# Tuning a minibinder against a Psychrobacter CPCC family protein

The starting design is a 72-residue helical minibinder that rests its first two helices against its target, a CPCC family cysteine-rich protein from Psychrobacter.

Target sequence: MIKKVLRNDVITTICQYRMKLISQRDLIDTLDCETKDTASALFDTIKQELEGCTNGFLSEFYQTLTGEVVEVVGDTQKLFTCPCCGFNTLFEIYNIQQGTGYDICRYCQWEDDGTSDLDKISSVNGGSINSYRAKIIENKNFFYRNKWVI

Starting design: SSEEEIEKFASMVVNLFRFGEEEDAEFFIRQFAKKMGVSDEETEEIIKKAKEYLEKGEFDELLEYLLKVFRQ

Modelled complex:
């Protein structure tokens, strides 16, 4: 029988493993992570990278790191749709009246600056939506397709 | 090292690449290669080859390559 684990506990375990990995890796590459507050900030950054990921992906990531097969239970955080690739990866939408936007899509790396014209050059992105879509097609998608909601 | 250890290593690395965790995957290749007595020069060639498979999206082929290289 497959063990059921709460989504938040799975995310916490993944973050703890990644913290350990980054610490080991950084003995080779110099990083200044000397305080408990700095370690807590890194943990929160890693955790934010997993928010909005599907439970299926979290189960696979958990198994990859721990060797244990678990069923992840709990609600997936709802994120907003990237205007470039269509995956739900943004914590907020662009809205100039509300002072929100400029989130960077964790799938395709598009920064949501309010651009909607597919061929308009976005200065913050250094290209158009169509240029980013072409890069995704040409370079084959390396990211696991089930990582994000679409 | 046992066949099982090599299979676990290779599966983990391929999954990390699939998840977009390239730096973590490369680090584990270097760690495992060092444990297996592989030279730094050959290790970097393995990483270069792995990235070629990754760019093509050939994850099954990447798994077979890693198994072949470390079973020697």
């Amino acid at each position: 029988m497959i063990k059921k684990v709460l989504r938040n506990d799975v995310i916490t375990t993944i973050c703890q493993y990644r913290m350990k990995l980054i610490s080991q890796r950084d003995l080779i590459d110099t990083l200044d992570c000397e305080t408990k507050d700095t370690a807590s900030a890194l943990f929160d950054t890693i955790k934010q990278e997993l928010e909005g990921c599907t439970n299926g992906f979290l189960s696979e990531f958990y198994q990859t790191l721990t060797g244990e097969v678990v069923e992840v239970v709990g609600d997936t955080q709802k994120l907003f749709t990237c205007p470039c690739c269509g995956f739900n990866t943004l914590f907020e939408i662009y809205n100039i009246q509300q002072g929100t936007g400029y989130d960077i899509c964790r799938y395709c790396q598009w920064e949501d600056d309010g651009t909607s014209d597919l061929d308009k050059i976005s200065s913050v992105n250094g290209g158009s939506i169509n240029s980013y879509r072409a890069k995704i097609i040409e370079n084959k998608n390396f990211f696991y397709r089930n990582k994000w909601v679409i | 090292s046992s066949e099982e250890e090599i299979e676990k290593f290779a599966s983990m690395v391929v999954n990390l690449f699939r998840f977009g965790e390239e730096e973590d995957a490369e680090f584990f290749i270097r760690q495992f290669a060092k444990k297996m007595g592989v030279s730094d020069e050959e290790t970097e060639e393995i990483i270069k080859k792995a990235k070629e498979y990754l760019e093509k999206g050939e994850f099954d082929e990447l798994l077979e390559y890693l198994l072949k290289v470390f079973r020697q």

On binder helix 1, Phe19 sits among the target's Phe57, Glu60, Phe61, Thr64 and Tyr144. In the following loop and helix 2, binder Glu21, Glu23 and Asp24 form salt bridges with the target's Arg18, Arg25 or both, while binder Phe27 and Phe28 cover target Leu21.

All structures and outcomes here come from computation, and none from a laboratory measurement. Each trial alters the working design, the best one so far, and is compared with it.

## Phe19Tyr and Asp24Asn

After Phe19Tyr and Asp24Asn, does the binder attach better than before? No, it is predicted to attach far less well, and both swaps are dropped.

Tyrosine adds a hydroxyl to a ring in largely nonpolar surroundings, while asparagine removes the charge that pairs with target Arg18 and Arg25. Either could be costly, but the variant cannot be placed reliably on the target, and the effects cannot be separated.

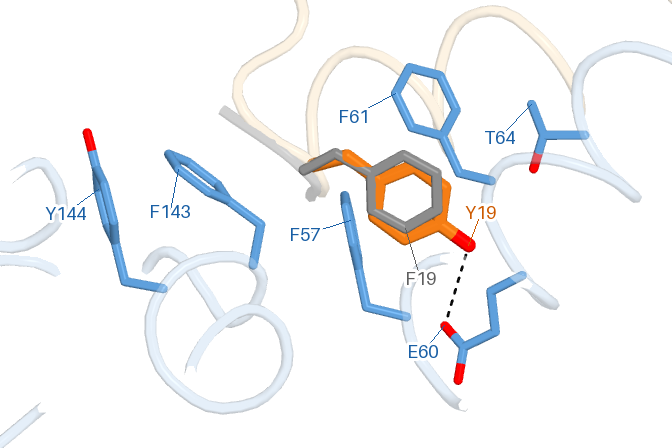
Phe19Tyr beside target Phe57, Glu60, Phe61, Thr64 and Tyr144, with the old side chain gray, the new one orange and target residues blue. Each close-up shows one of several predicted models, with close polar atoms joined by dashes; only those that persist from model to model count as bonds in the text.

## Phe19Ser

Would trading the working design for the Phe19Ser variant improve our hit? No, it is a large predicted setback, so Phe19 stays.

No dependable arrangement of the complex emerges. Small, polar serine probably leaves empty the space that the ring fills between target Phe57, Phe61 and Tyr144. Because this swap comes alone, it points to the ring as an anchor.

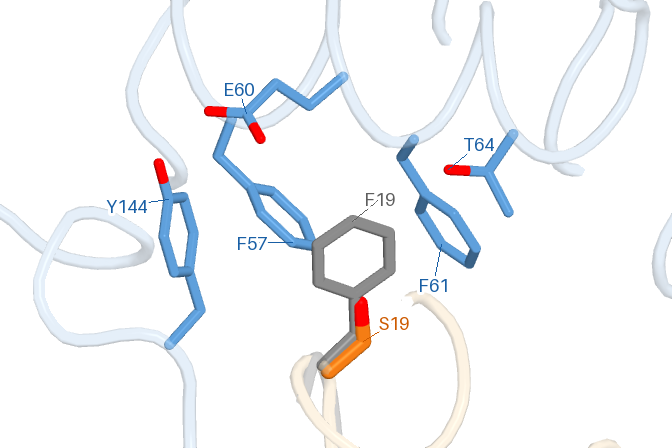
Phe19Ser, laid onto the earlier design's pose, with target Phe57, Glu60, Phe61, Thr64 and Tyr144.

## Met12Lys and Phe27Gln

Would Met12Lys and Phe27Gln hurt how this binder sticks? No, they are actually predicted to help, and both enter the working design.

On helix 1, Met12 only grazes target Thr64, whereas lysine lies against it and hydrogen-bonds to target Tyr17. On helix 2, Phe27 covers target Leu21, Gln24 and Arg25, of which glutamine keeps Leu21. Elsewhere, binder Leu16 meets target Phe61 and binder Glu21 pairs with target Lys147, while binder Asp24 loses its bridge to target Arg25. Long polar side chains may suit these partly polar surroundings, though neither swap can take the credit alone.

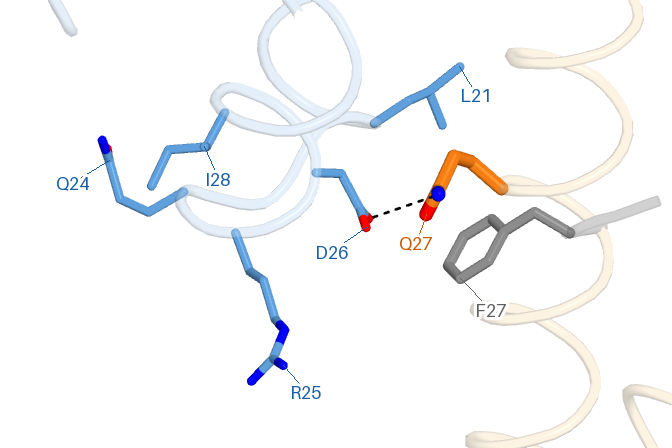
Phe27Gln with target Leu21, Gln24, Arg25, Asp26 and Ile28.

## Lys12Arg and Phe19Val

Does the binder attach better with Lys12Arg and Phe19Val? No, its computed attachment is much poorer, and neither swap is kept.

The variant has no trustworthy placement. Arginine preserves the charge of the lysine beside target Tyr17 and Thr64, but with a bulkier tip. Valine is hydrophobic, yet probably too short to replace the Phe19 ring. The serine result makes position 19 the likelier cause, without clearing arginine.

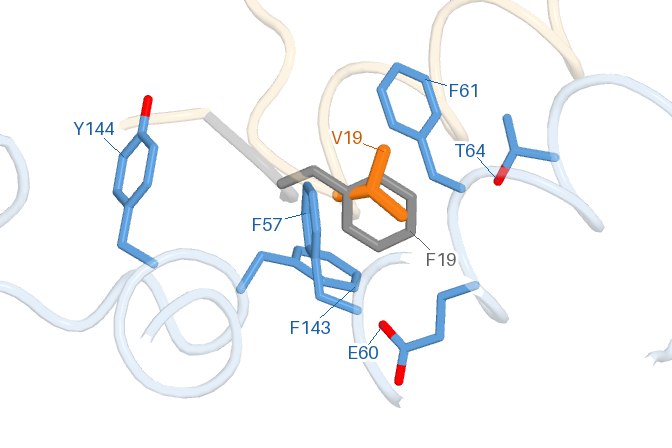
Phe19Val with target Phe57, Glu60, Phe61, Thr64 and Tyr144.

## Asp24Glu

Would moving to the Asp24Glu variant improve our hit? No, the prediction is a large setback, and aspartate stays.

From helix 2, Asp24 forms a salt bridge with target Arg18 and lies against both it and target Leu21. Glutamate keeps the arginine contacts but leaves the leucine. Since the charge is unchanged, the extra methylene group seems to spoil a close fit, although the contacts hardly explain so large a drop.

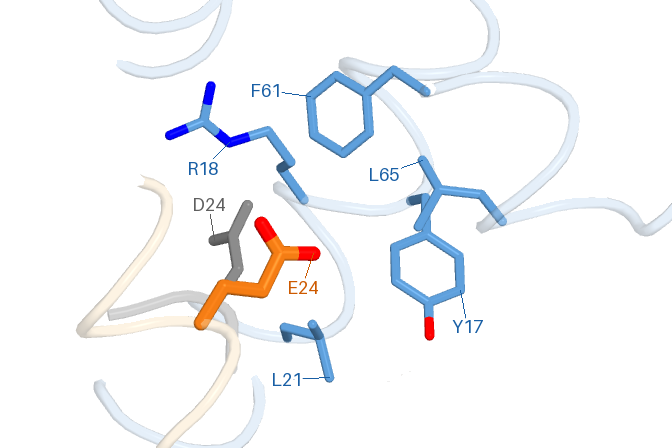
Asp24Glu with target Tyr17, Arg18, Leu21, Phe61 and Leu65.

## Leu54Arg

Would Leu54Arg hurt the binder's grip? No, it is expected to help, and Arg54 is carried forward.

Leu54, on helix 3, has no lasting contact with the target. Arginine hydrogen-bonds to the backbone of target Asn141 and rests on target Phe142. Binder Glu55 also gains a backbone hydrogen bond with that asparagine, while binder Phe59 slips off it. The likely benefit is reach: a long side chain tipped with hydrogen-bond donors extends the interface.

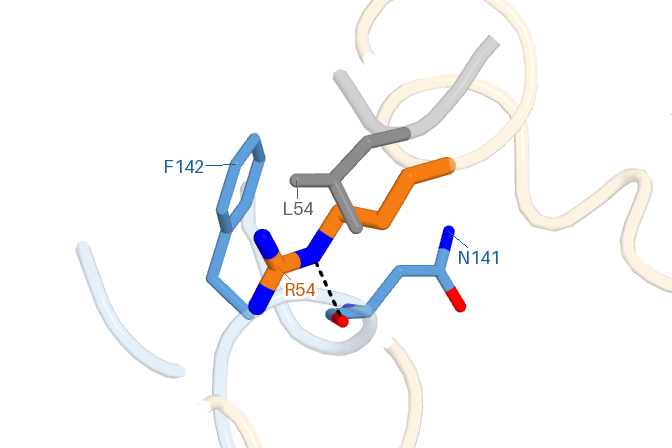
Leu54Arg with target Asn141 and Phe142.

## Lys12Tyr

After Lys12Tyr, does the binder hold the target better? No, it is predicted to hold far less well, so lysine remains.

In the working design, Lys12 on helix 1 lies against target Thr64. With tyrosine, no convincing complex forms, so there are no new contacts to read. The spot has accommodated flexible methionine and lysine, which suggests that a broad, rigid ring fits poorly.

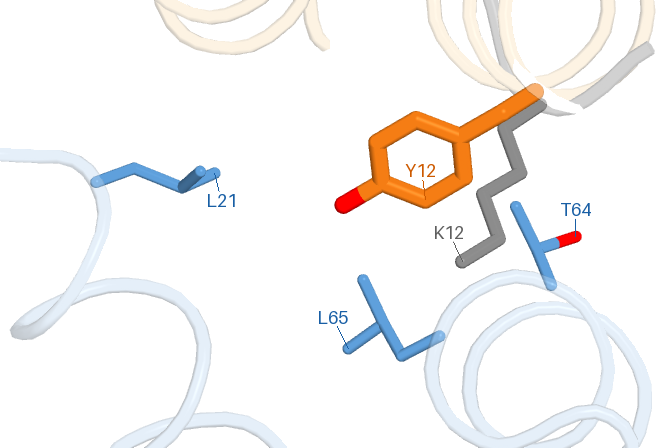
Lys12Tyr with target Leu21, Thr64 and Leu65.

## Glu21Tyr

Would the Glu21Tyr variant improve on the working design? Yes, it is a predicted improvement, and Tyr21 is kept.

Glu21, in the loop after helix 1, forms salt bridges with target Arg18 and Lys147 and touches target Phe61. Tyrosine nestles against all of them and hydrogen-bonds to the lysine. Meanwhile, binder Leu16 leaves target Phe61, and binder Phe19 loses its backbone hydrogen bond to target Lys147. Arginine and lysine have long stems that a ring can lie along, and that packing apparently outweighs the lost charge pairing.

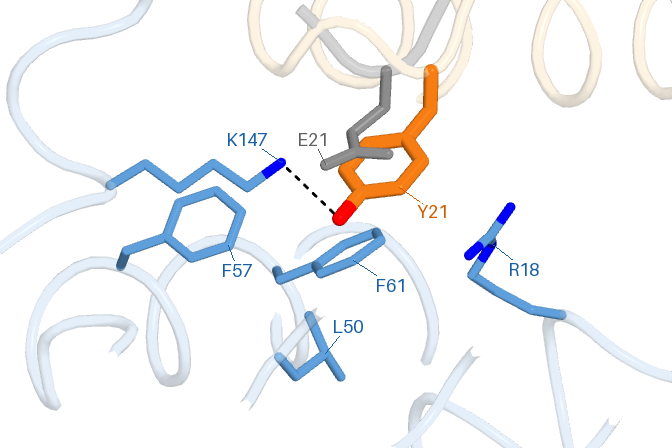
Glu21Tyr with target Arg18, Leu50, Phe57, Phe61 and Lys147.

## Asp24Glu alongside Tyr21

With Arg54 and Tyr21 now in the binder, would Asp24Glu hurt how it sticks? Yes, it is predicted to hurt, though less severely than before, and Asp24 stays.

This time glutamate keeps both the salt bridge to target Arg18 and the contact with target Leu21, but binder Gln27 comes off that leucine. The longer acid may fit only at a neighbor's expense.

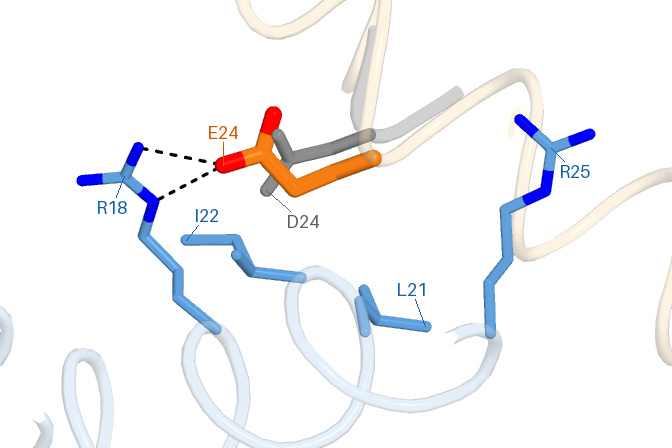
Asp24Glu with target Arg18, Leu21, Ile22 and Arg25.

## Asp24Gln and Gly57Arg

Do Asp24Gln and Gly57Arg make the binder attach better? No, modelled attachment is far worse, and both are set aside.

The variant finds no reliable position. Glutamine is longer than aspartate and cannot form its salt bridge to target Arg18. Binder Gly57 just brushes target Asn141 from a loop, where arginine could restrict the backbone. The earlier trials cast suspicion on position 24, but either swap could contribute.

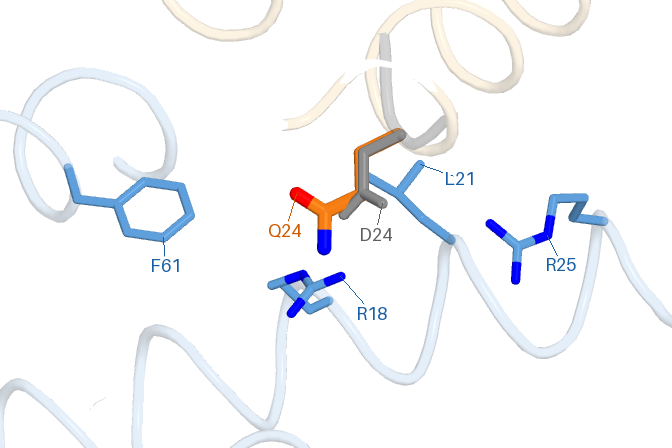
Asp24Gln, laid onto the earlier design's pose, with target Arg18, Leu21, Arg25 and Phe61.

## Ser11Gln

Would adopting Ser11Gln improve our hit? No, it is computed to be a lateral change, so serine stays.

Although position 11 lies on helix 1 next to Lys12, neither serine nor glutamine keeps in touch with the target. The added length appears to find no partner.

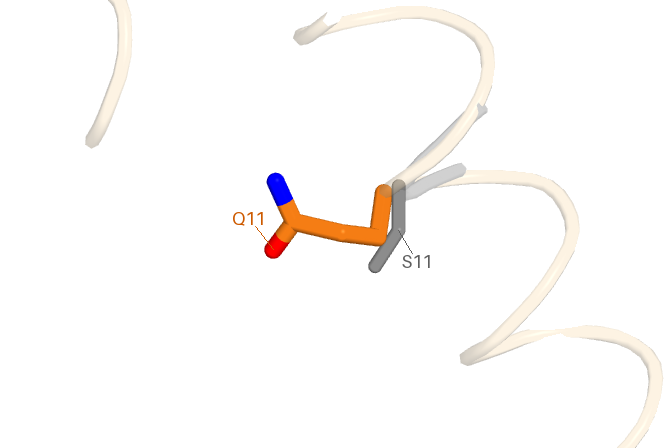
Ser11Gln, with no target residue close enough to be drawn.

## Arg18Gln and Glu23Ile

Would Arg18Gln and Glu23Ile in the binder hurt how it sticks? No, the prediction shows no real effect, and the working design is unchanged.

On helix 1, binder Arg18 leans on target Tyr144, which glutamine only skims. On helix 2, Glu23 gives up its salt bridge to target Arg25, and isoleucine settles against target Ile22 and Thr30. Binder Leu16 and Asp24 pick up target Phe61 and Ile22 respectively, while binder Glu55 leaves target Phe142. Gains and losses may cancel, so neither swap need be neutral alone.

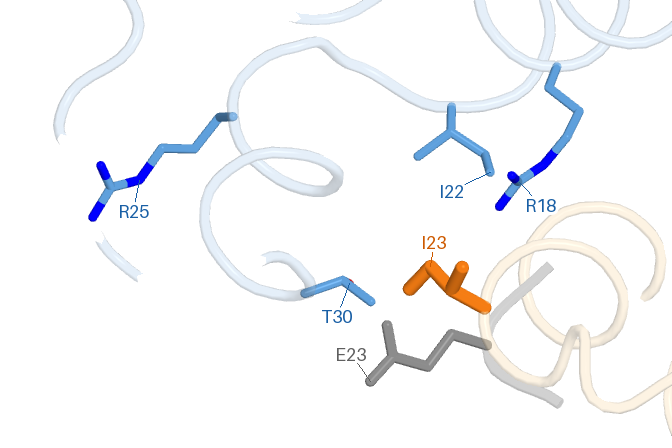
Glu23Ile with target Arg18, Ile22, Arg25 and Thr30.

## Glu42Arg

After Glu42Arg, does the binder attach better? No, it is expected to attach about as before, and glutamate remains.

This helix 3 position makes no consistent target contact with either side chain. Reversing its charge probably matters little because it lies outside the interface.

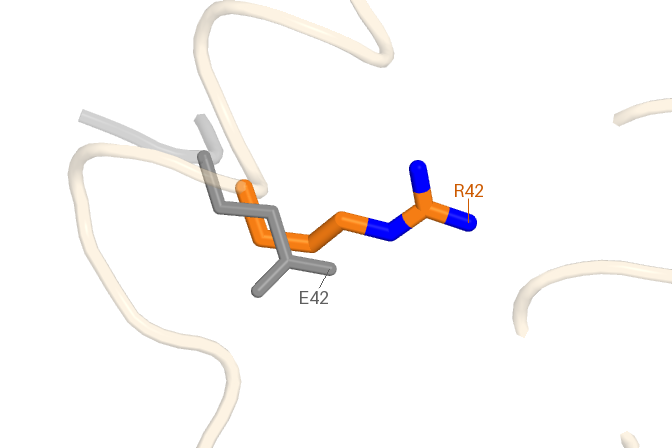
Glu42Arg, with no target residue near enough to be shown.

## Phe59Tyr

Would switching to the Phe59Tyr variant improve our hit? No, it is a sideways step in the prediction, so Phe59 stays.

In the current working design, Phe59 on helix 4 again rests against target Asn141. Tyrosine instead hydrogen-bonds to that residue's backbone. Binder Arg18 gains a salt bridge to target Glu60 and a hydrogen bond to target Tyr144, while binder Glu55 loses target Phe142. The new polar bonds may do little more than replace bonds to water.

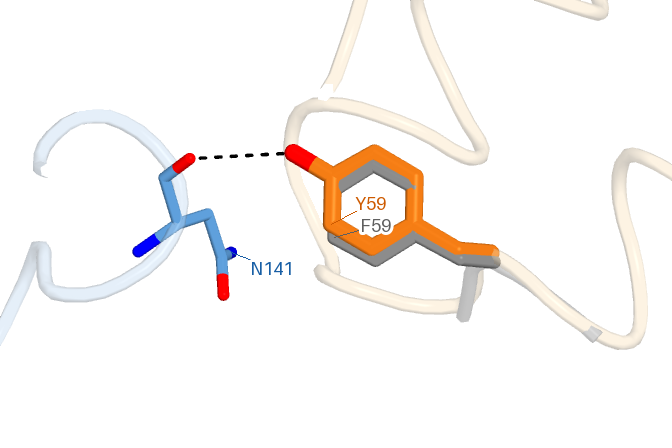
Phe59Tyr with target Asn141.

## Tyr21Asp

Would Tyr21Asp hurt the binder's hold? Yes, it is predicted to hurt badly, and tyrosine is retained.

The swap removes the loop's ring from among target Arg18, Phe61 and Lys147, and the complex can no longer be modelled with confidence. Negative charge alone is an unlikely cause, since glutamate forms salt bridges here in earlier designs. Aspartate is probably too short to reproduce either those bridges or the ring's packing.

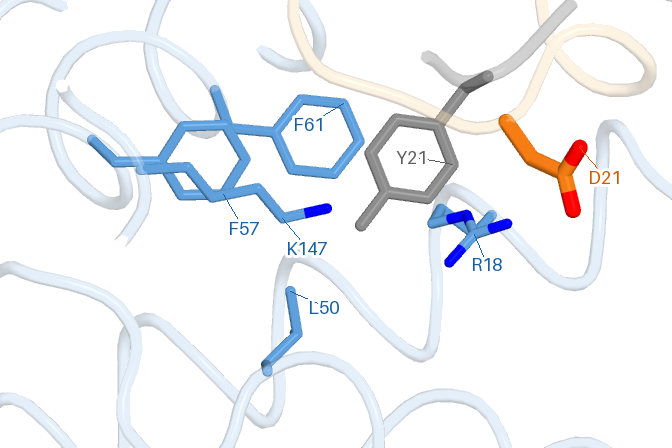
Tyr21Asp with target Arg18, Leu50, Phe57, Phe61 and Lys147.

## Arg18Ala

Does the binder attach better once it carries Arg18Ala? No, it is predicted to attach less well, so arginine stays.

The helix 1 arginine lies against target Tyr144, whereas alanine meets it only through a hydrogen bond between backbones. Binder Glu55 also leaves target Phe142. Lost side-chain packing is a plausible cause. In the earlier glutamine variant, the remaining light touch or the accompanying Ile23 may have cushioned that loss.

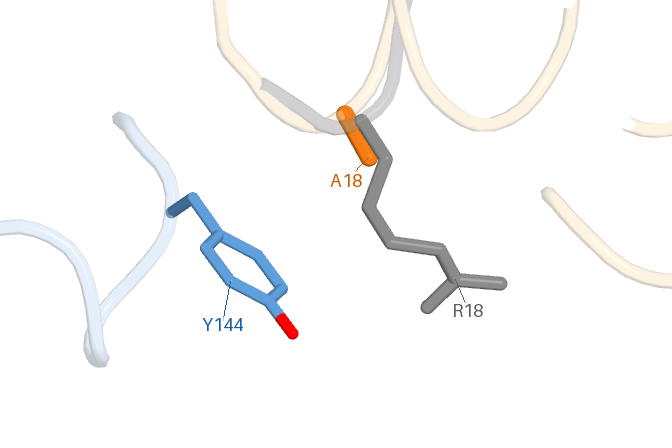
Binder Arg18Ala with target Tyr144.

## Glu55Met

Would replacing the working design with the Glu55Met variant improve our hit? No, the computed result is about level, and Glu55 remains.

From helix 3, glutamate rests on target Phe142, which methionine scarcely reaches. Binder Phe19 regains its backbone hydrogen bond to target Lys147. A more hydrophobic side chain seems to bring no advantage when it does not settle onto the nearby ring.

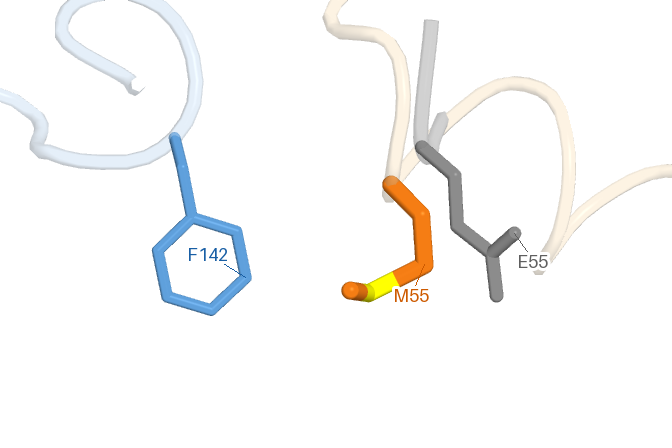
Glu55Met with target Phe142.

## Met12Lys, Glu21Tyr, Phe27Gln and Leu54Arg together

The best design overall carries these four swaps. It is predicted to bind far better than the starting design, and its interface is modelled with confidence.

Final design: SSEEEIEKFASKVVNLFRFGYEEDAEQFIRQFAKKMGVSDEETEEIIKKAKEYREKGEFDELLEYLLKVFRQ

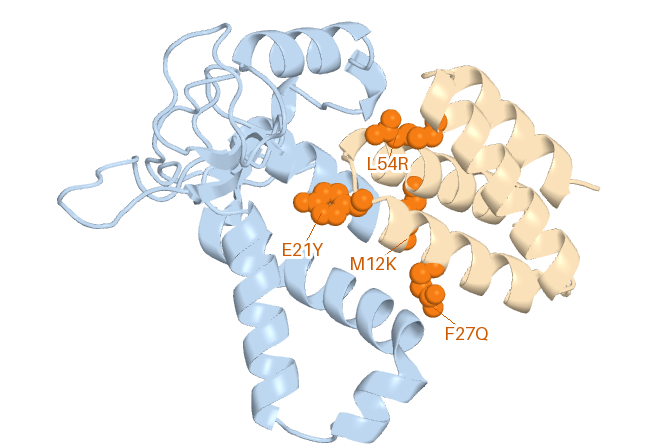
The whole final complex, with the target pale blue, the binder pale orange and the side chains that differ from the start as orange spheres.

## What this target wants from a binder

The predictions favor an aromatic center: binder Phe19 among target Phe57, Phe61 and Tyr144, and binder Tyr21 against target Arg18, Phe61 and Lys147. Beside it they favor a short acid, binder Asp24, paired with target Arg18 and tucked against target Leu21.

Around that center, they favor long, flexible side chains with polar ends. Binder Arg18 lies on target Tyr144, and binder Arg54 reaches target Asn141 and Phe142. Binder Lys12 and Gln27, favored as a pair, meet target Thr64 and the patch around target Leu21 respectively. Binder Asn15 also hydrogen-bonds to target Thr64, but no trial tests it.

The predictions argue against small side chains at binder positions 18, 19 and 21, tyrosine at 12, and a longer acid at 24. Tyrosine at 19 and neutral amides at 24 also merit caution, although they appear only in paired swaps. The swaps tried at binder positions 11, 42, 55 and 59 leave predicted binding about where it is.